Engineer: The target is a toprim domain-containing protein from Enterobacterales, possibly just one domain of it.

Target sequence: FDKQTVVVCEGAFDVMGVKRAIFDEETLRDYVEPIGTFGMHLSGNTTQDAEDQLGAFLTLKARGLRNVIMMWDSEKQAIRNTMAAARRLTSIGLNVKVACLGEEGLDPGDATPEQIIKAYYRAKPYTKQLELQSKVLGIKAL

Starting minibinder sequence: SIREERKGVVKEVLKMLEERGVTEPEEVLELMIELYAEENGGVEELRKMSDEEFEELVEEQWKKFFGQ

The predicted pose of the binder on its target:
């Protein structure tokens, strides 16, 4: 692993969608890597699962990872999971941003490349304020 | 925790948040408290507040982050 920036998705089809969009984007294709959680529960479903998954990101950080773009789907439960994961990744010193695909329920696997690239560049830094706003306003906070 | 130290007024605030449509009122209140503490010198300023001042804090945070 040799890139400083990842886009974190939930599933394999999401990763494929982001990979396709990044491949066509000259400014990103050599600098950004899409990765899937593939059952990694950064949201902290249990304390043990959260610690194991955080350990994987600590390993990536030791190999040069600096920036994380969270690109999960735009429905309410996914937004809650995204914010929990973003908080945990921020706590270990990664620069975390939260991306919004712009439509309720859209995921990266279903989004167009243009929607994905727009979400990438418009991603907002994780803050407690953003998390608070998302819990009340949902997708509108993004 | 501020939540444990102020059980009576916390119950009233959680009910108000639920009435405003908040589905996770406890998590929202905890974030409001954390944000206030970060801006105002930590939790010690919160412990000095009267119950009325605490309710005003929550209302101010609501207006600040969710509009008018």
């Amino acid at each position: 692993f040799d890139k400083q920036t990842v886009v974190v998705c939930e599933g394999a089809f999401d990763v494929m969608g982001v990979k396709r969009a990044i491949f066509d984007e000259e400014t990103l294709r050599d600098y950004v890597e899409p990765i899937g959680t593939f059952g990694m529960h950064l949201s902290g479903n249990t304390t043990q699962d959260a610690e194991d998954q955080l350990g994987a990101f600590l390993t990536l950080k030791a190999r040069g990872l600096r920036n994380v773009i969270m690109m999960w789907d735009s429905e309410k439960q996914a937004i809650r999971n995204t914010m929990a994961a973003a908080r945990r990744l921020t706590s270990i010193g990664l620069n975390v941003k939260v991306a919004c695909l712009g439509e309720e329920g859209l995921d990266p696997g279903d989004a167009t490349p243009e929607q994905i690239i727009k979400a990438y560049y418009r991603a907002k830094p994780y803050t407690k304020q953003l998390e608070l706003q998302s819990k009340v306003l949902g997708i509108k906070a993004l | 925790s501020i939540r444990e130290e102020r059980k009576g007024v916390v119950k009233e605030v959680l009910k108000m948040l639920e009435e405003r449509g908040v589905t996770e009122p406890e998590e929202v209140l905890e974030l409001m408290i954390e944000l206030y503490a970060e801006e105002n010198g930590g939790v010690e300023e919160l412990r000095k507040m009267s119950d009325e001042e605490f309710e005003e804090l929550v209302e101010e945070q609501w207006k600040k982050f969710f509009g008018q």

What is the site like?

Analyst: It is helical, with the target's basic K76, R80, R87, K128 and K135 around a stretch containing Q129, E131, L132, Q133, V136 and L137. The binder meets it with helix 2, helix 4 and a loop. Every structure and every effect on binding here is a computational prediction, not a measurement.

Engineer: The first mutation is F to M at position 66, in the binder's helix 4. F66 lies against the target's L132, Q133, V136 and L137. What happens?

Analyst: Computed binding goes down. The mutant has no reliable placement on the target, but flexible methionine may fit this patch less snugly than the ring.

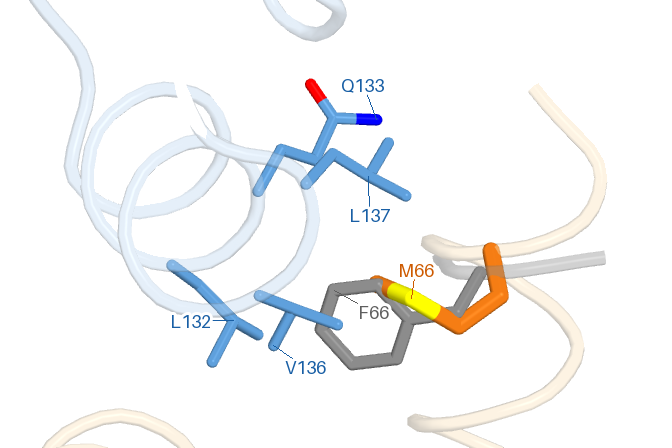
F to M at position 66 near the target's L132, Q133, V136 and L137, with the old side chain gray, the new one orange and target residues blue. These views use one predicted model apiece and draw its polar contacts as dashes; a bond that most other predictions lack is treated as absent in the text.

Engineer: What about E to K at position 38, in helix 2? E38 rests on the target's K128 and forms a salt bridge with it.

Analyst: That is a poorer predicted binder, with an uncertain pose. Reversing the charge probably turns attraction to K128 into repulsion.

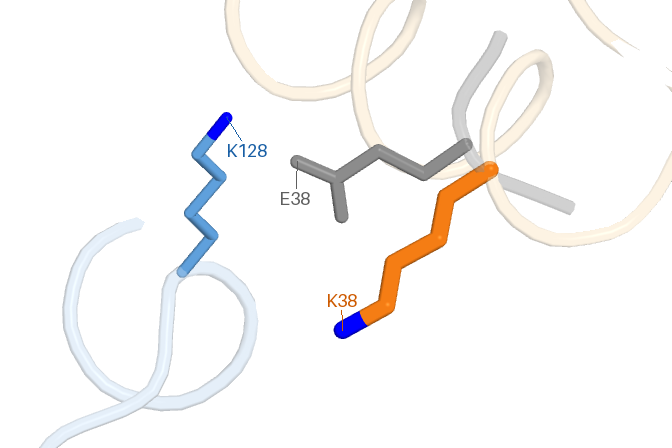
E to K at position 38, beside the target's K128.

Engineer: E27, also in helix 2, leans on the target's K135 and pairs with its charge. What does E to Q at position 27 do?

Analyst: Computed binding stays about level, so the starting design remains the current lead. Q27 still touches K135 and hydrogen-bonds to it, which apparently substitutes for the salt bridge.

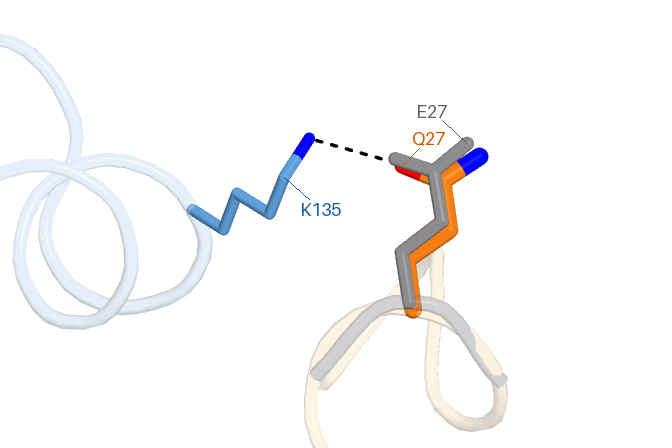
E to Q at position 27, beside the target's K135.

Engineer: And E to I at position 27, replacing that same partner of K135?

Analyst: It is expected to reduce affinity. No dependable complex emerges, but unlike glutamate or glutamine, isoleucine offers the lysine no polar group, which may be the difference.

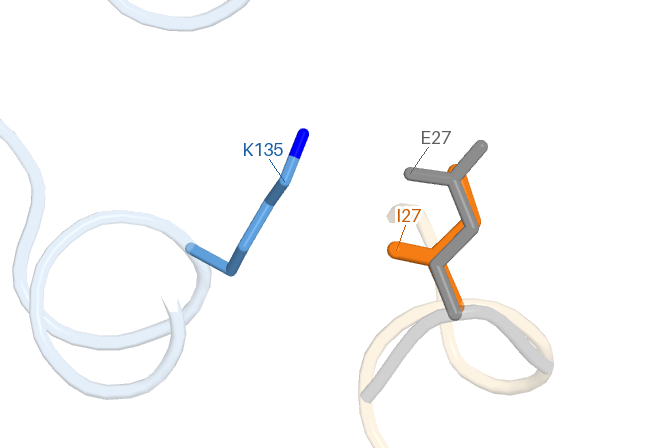
E to I at position 27, with the target's K135.

Engineer: Next is F to Y at position 66, where the ring contacts the target's L132, Q133, V136 and L137.

Analyst: Computed binding goes down sharply, and the pose is unresolved. The added hydroxyl may crowd this largely nonpolar patch or be buried without a partner.

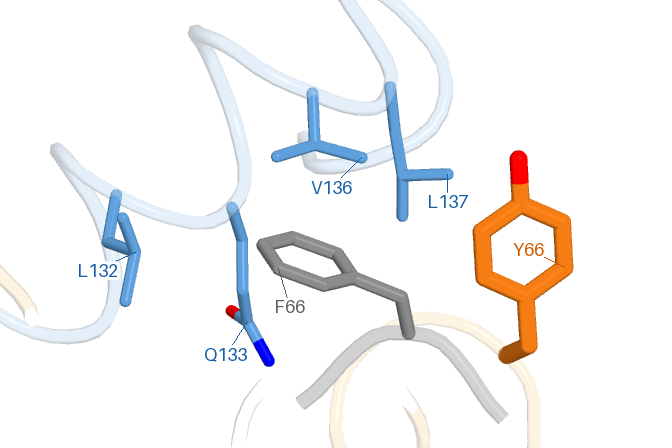
F to Y at position 66, among the target's L132, Q133, V136 and L137.

Engineer: E34, in helix 2, makes a salt bridge to the target's K128. How does E to S at position 34 fare?

Analyst: Predicted affinity is essentially unchanged, and the mutation is not kept. S34 touches K128 and hydrogen-bonds to it. With the binder's E38 still available to that lysine, the charge at 34 seems dispensable here.

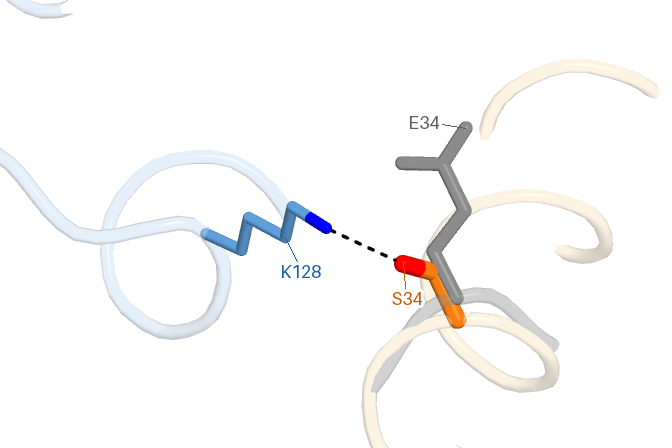
E to S at position 34, near the target's K128.

Engineer: What of E to R at position 38, in place of the glutamate paired with K128?

Analyst: It is predicted to impair binding severely, leaving no trustworthy pose. As with lysine, a positive charge facing K128 is the likely problem.

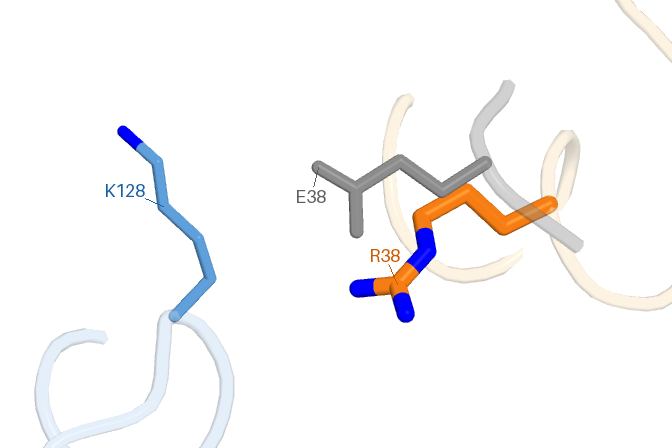
E to R at position 38, next to the target's K128.

Engineer: Now two together: E to D at position 38 and F to I at position 66. E38 pairs with the target's K128, while F66 covers L132, Q133, V136 and L137.

Analyst: This mutant is a better predicted binder and becomes the current lead. D38 keeps the salt bridge, I66 touches only V136, and the binder's E34 leaves K128, pairing with the target's R87 in this design. A shorter acid and a compact, branched hydrophobe may let the helices settle differently, but the contacts don't explain the gain, and neither mutation can be credited alone.

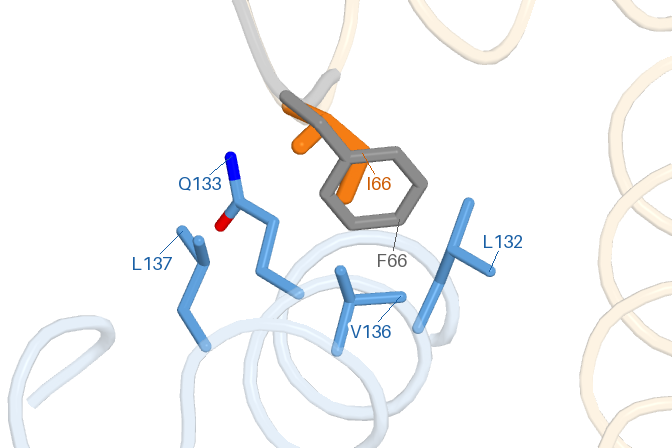
F to I at position 66, with the target's L132, Q133, V136 and L137.

Engineer: On that background, take L to F at position 31. This helix 2 leucine sits against the target's E131, L132 and K135.

Analyst: Computed binding goes down. F31 keeps those neighbours and reaches K128. The binder's T23 gains a hydrogen bond to K76 and E27 a salt bridge to R80, but E24 loses its bridge to K135, E34 its bridge to R87, and V28 its contact with L132. The larger ring seems to shift the whole interface.

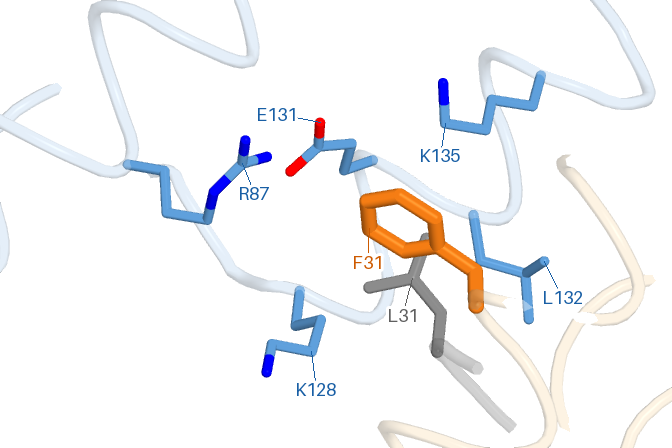
L to F at position 31, with the target's R87, K128, E131, L132 and K135.

Engineer: Another pair is E to T at position 34 with D to E at position 38. The old residues form salt bridges to the target's R87 and K128, respectively.

Analyst: Together they are expected to reduce affinity greatly, and the pose is uncertain. Threonine removes the charge facing R87 and suits helices poorly, while glutamate may fit this background less well than the starting one. Their effects cannot be separated.

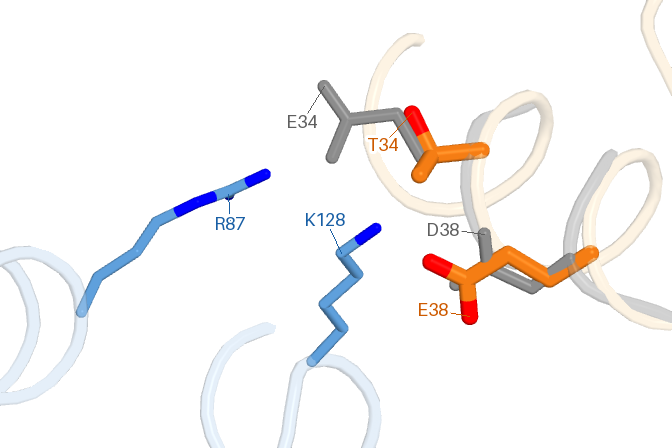
E to T at position 34 and D to E at position 38, laid onto the earlier design's pose, with the target's R87 and K128.

Engineer: How about L to I at position 31, again the leucine against E131, L132 and K135?

Analyst: That is a far poorer predicted binder, with no convincing placement. Isoleucine is the same size but branches nearer the backbone. Taken with phenylalanine, this suggests the spot needs leucine's particular shape.

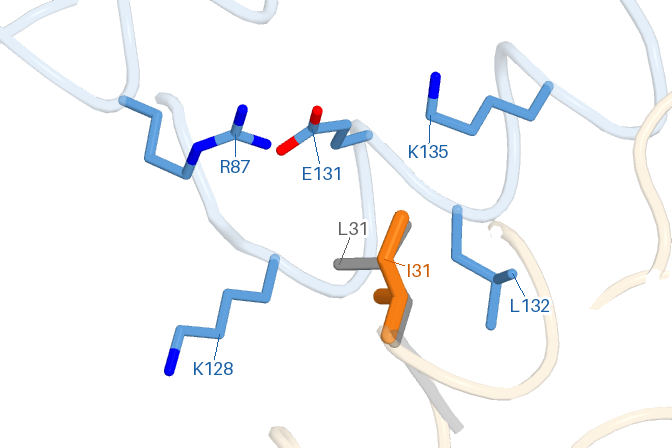
L to I at position 31, amid the target's R87, K128, E131, L132 and K135.

Engineer: In the current lead, the binder's loop residue V22 touches the target's V136. What follows from V to R at position 22?

Analyst: Computed binding goes down steeply, and no pose is dependable. Arginine probably brings too much bulk to a small nonpolar contact, along with positive charge near K135.

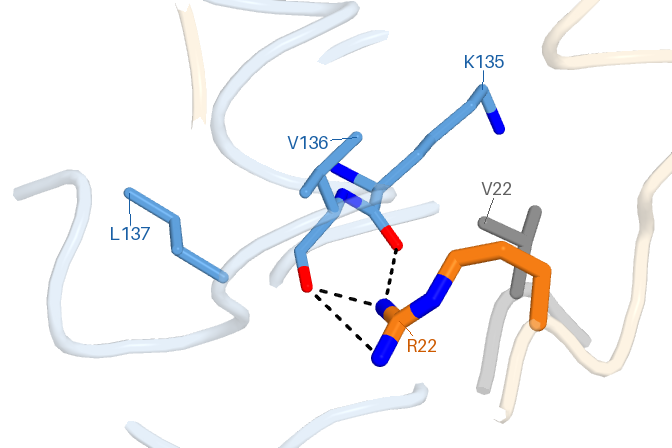
V to R at position 22, near the target's K135, V136 and L137.

Engineer: Then comes D to I at position 38, where the aspartate pairs with K128.

Analyst: It is predicted to impair binding heavily. The placement is unreliable, but isoleucine cannot form a salt bridge, which supports a need for negative charge here.

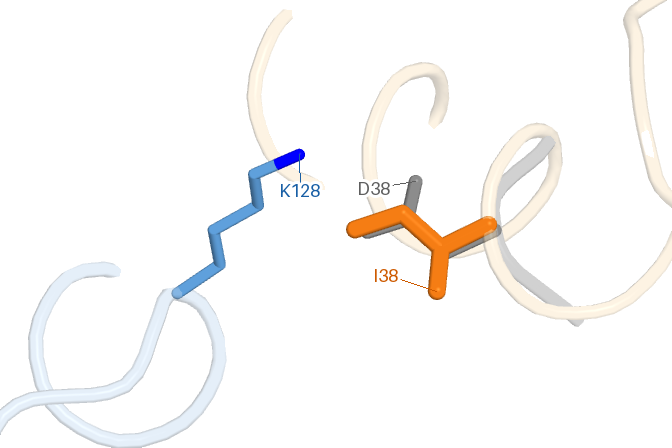
D to I at position 38, laid onto the earlier design's pose, with the target's K128.

Engineer: L35, in helix 2, nestles against the target's K128, Q129 and L132. What about L to T at position 35?

Analyst: The mutant is a much poorer predicted binder and finds no clear pose. Smaller and more polar, threonine likely covers L132 and the neighbouring side-chain carbons inadequately.

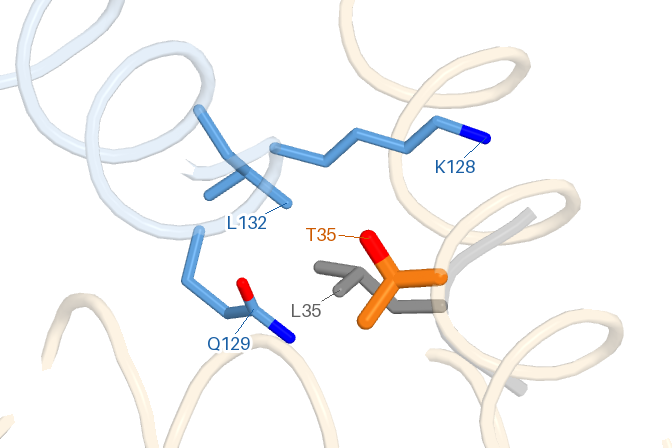
L to T at position 35, facing the target's K128, Q129 and L132.

Engineer: And V to W at position 22, the loop's contact with V136?

Analyst: It is expected to reduce affinity substantially, with the pose in doubt. Tryptophan is uncharged, so excess size is the simplest explanation shared with arginine.

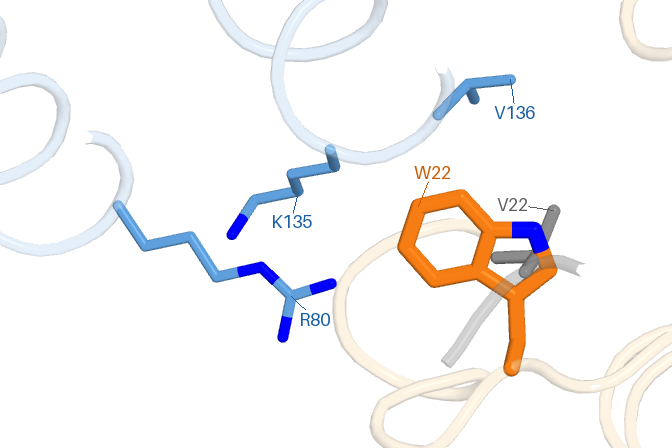
V to W at position 22, near the target's R80, K135 and V136.

Engineer: F65, in helix 4, lies on the target's Q129 and L132 and has a backbone hydrogen bond with Q133. What does F to Y at position 65 give?

Analyst: Computed binding goes up, and Y65 joins the current lead. Its contacts match phenylalanine's, so they don't explain the gain. The hydroxyl may simply suit the polar surroundings of Q129.

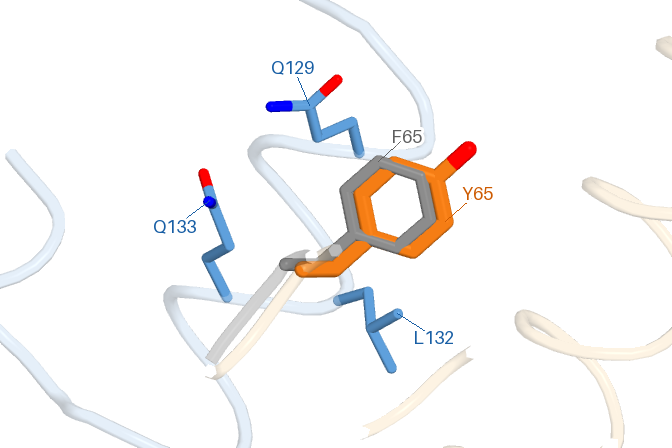
F to Y at position 65, with the target's Q129, L132 and Q133.

Engineer: Next is L to Y at position 35, where leucine meets K128, Q129 and L132.

Analyst: That is predicted to impair binding badly, and the complex cannot be placed with confidence. The ring is probably too large for the space.

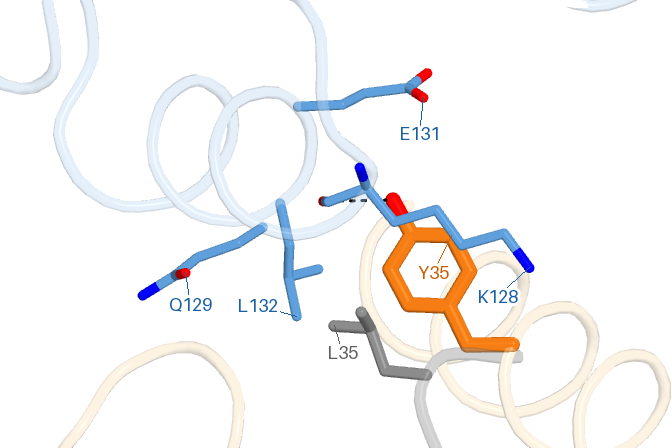
L to Y at position 35, with the target's K128, Q129, E131 and L132.

Engineer: What about L to I at position 35, against those same target residues?

Analyst: It is expected to enhance affinity and is carried forward. I35 still contacts K128, Q129 and L132. Unlike threonine or tyrosine, it preserves leucine's size and nonpolar character. Its branching may fit better, though the contacts show no difference.

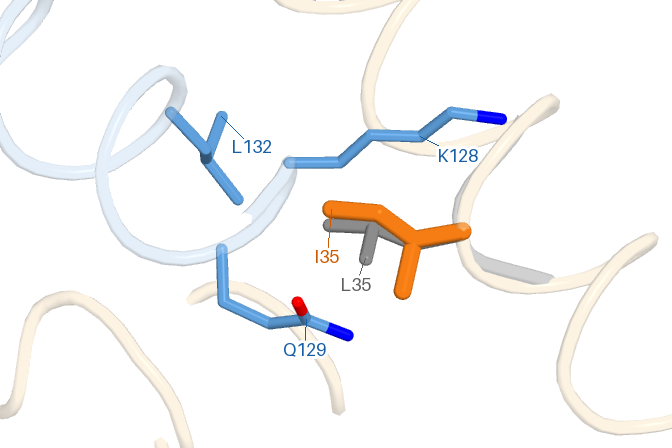
L to I at position 35, against the target's K128, Q129 and L132.

Engineer: Which design is best overall?

Analyst: That last mutant, carrying I35, D38, Y65 and I66. It is a far better predicted binder than the start, with a confidently modelled interface.

Final sequence: SIREERKGVVKEVLKMLEERGVTEPEEVLELMIEIYADENGGVEELRKMSDEEFEELVEEQWKKYIGQ

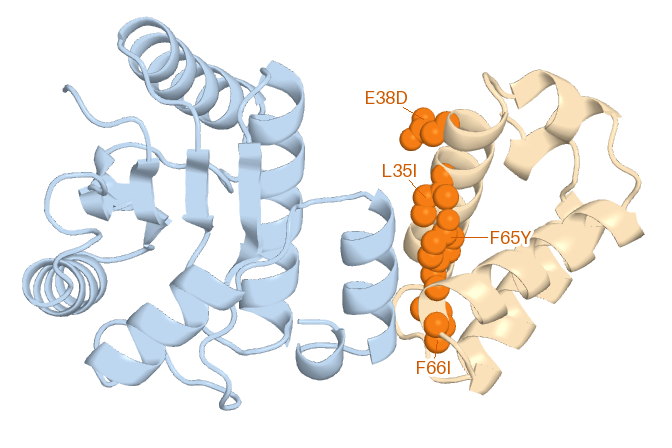
The whole final complex, with the target pale blue, the binder pale orange and side chains that differ from the start as orange spheres.

Engineer: So what does this target want from a binder?

Analyst: The predictions favor a closely fitted nonpolar centre over the target's L132 and V136, supplied by the binder's V28, L31, M32, I35, W62, Y65 and I66. They prefer leucine at 31, isoleucine at 35 and tyrosine at 65, with isoleucine at 66 supported only alongside D38.

Around that centre, they favor acids facing the target's basic residues: the binder's D38 against K128, E24 and E27 against R80 and K135, and E34 against R87. In the starting design, glutamine at 27 or serine at 34 also serves, each keeping a hydrogen bond.

They weigh against positive charge at 38, isoleucine at 27, 31 or 38, bulky replacements at 22, 31 or 35, threonine at 35, and methionine or tyrosine at 66. Even similar side chains need judging position by position, since leucine to isoleucine is predicted to improve binding at 35 and greatly impair it at 31.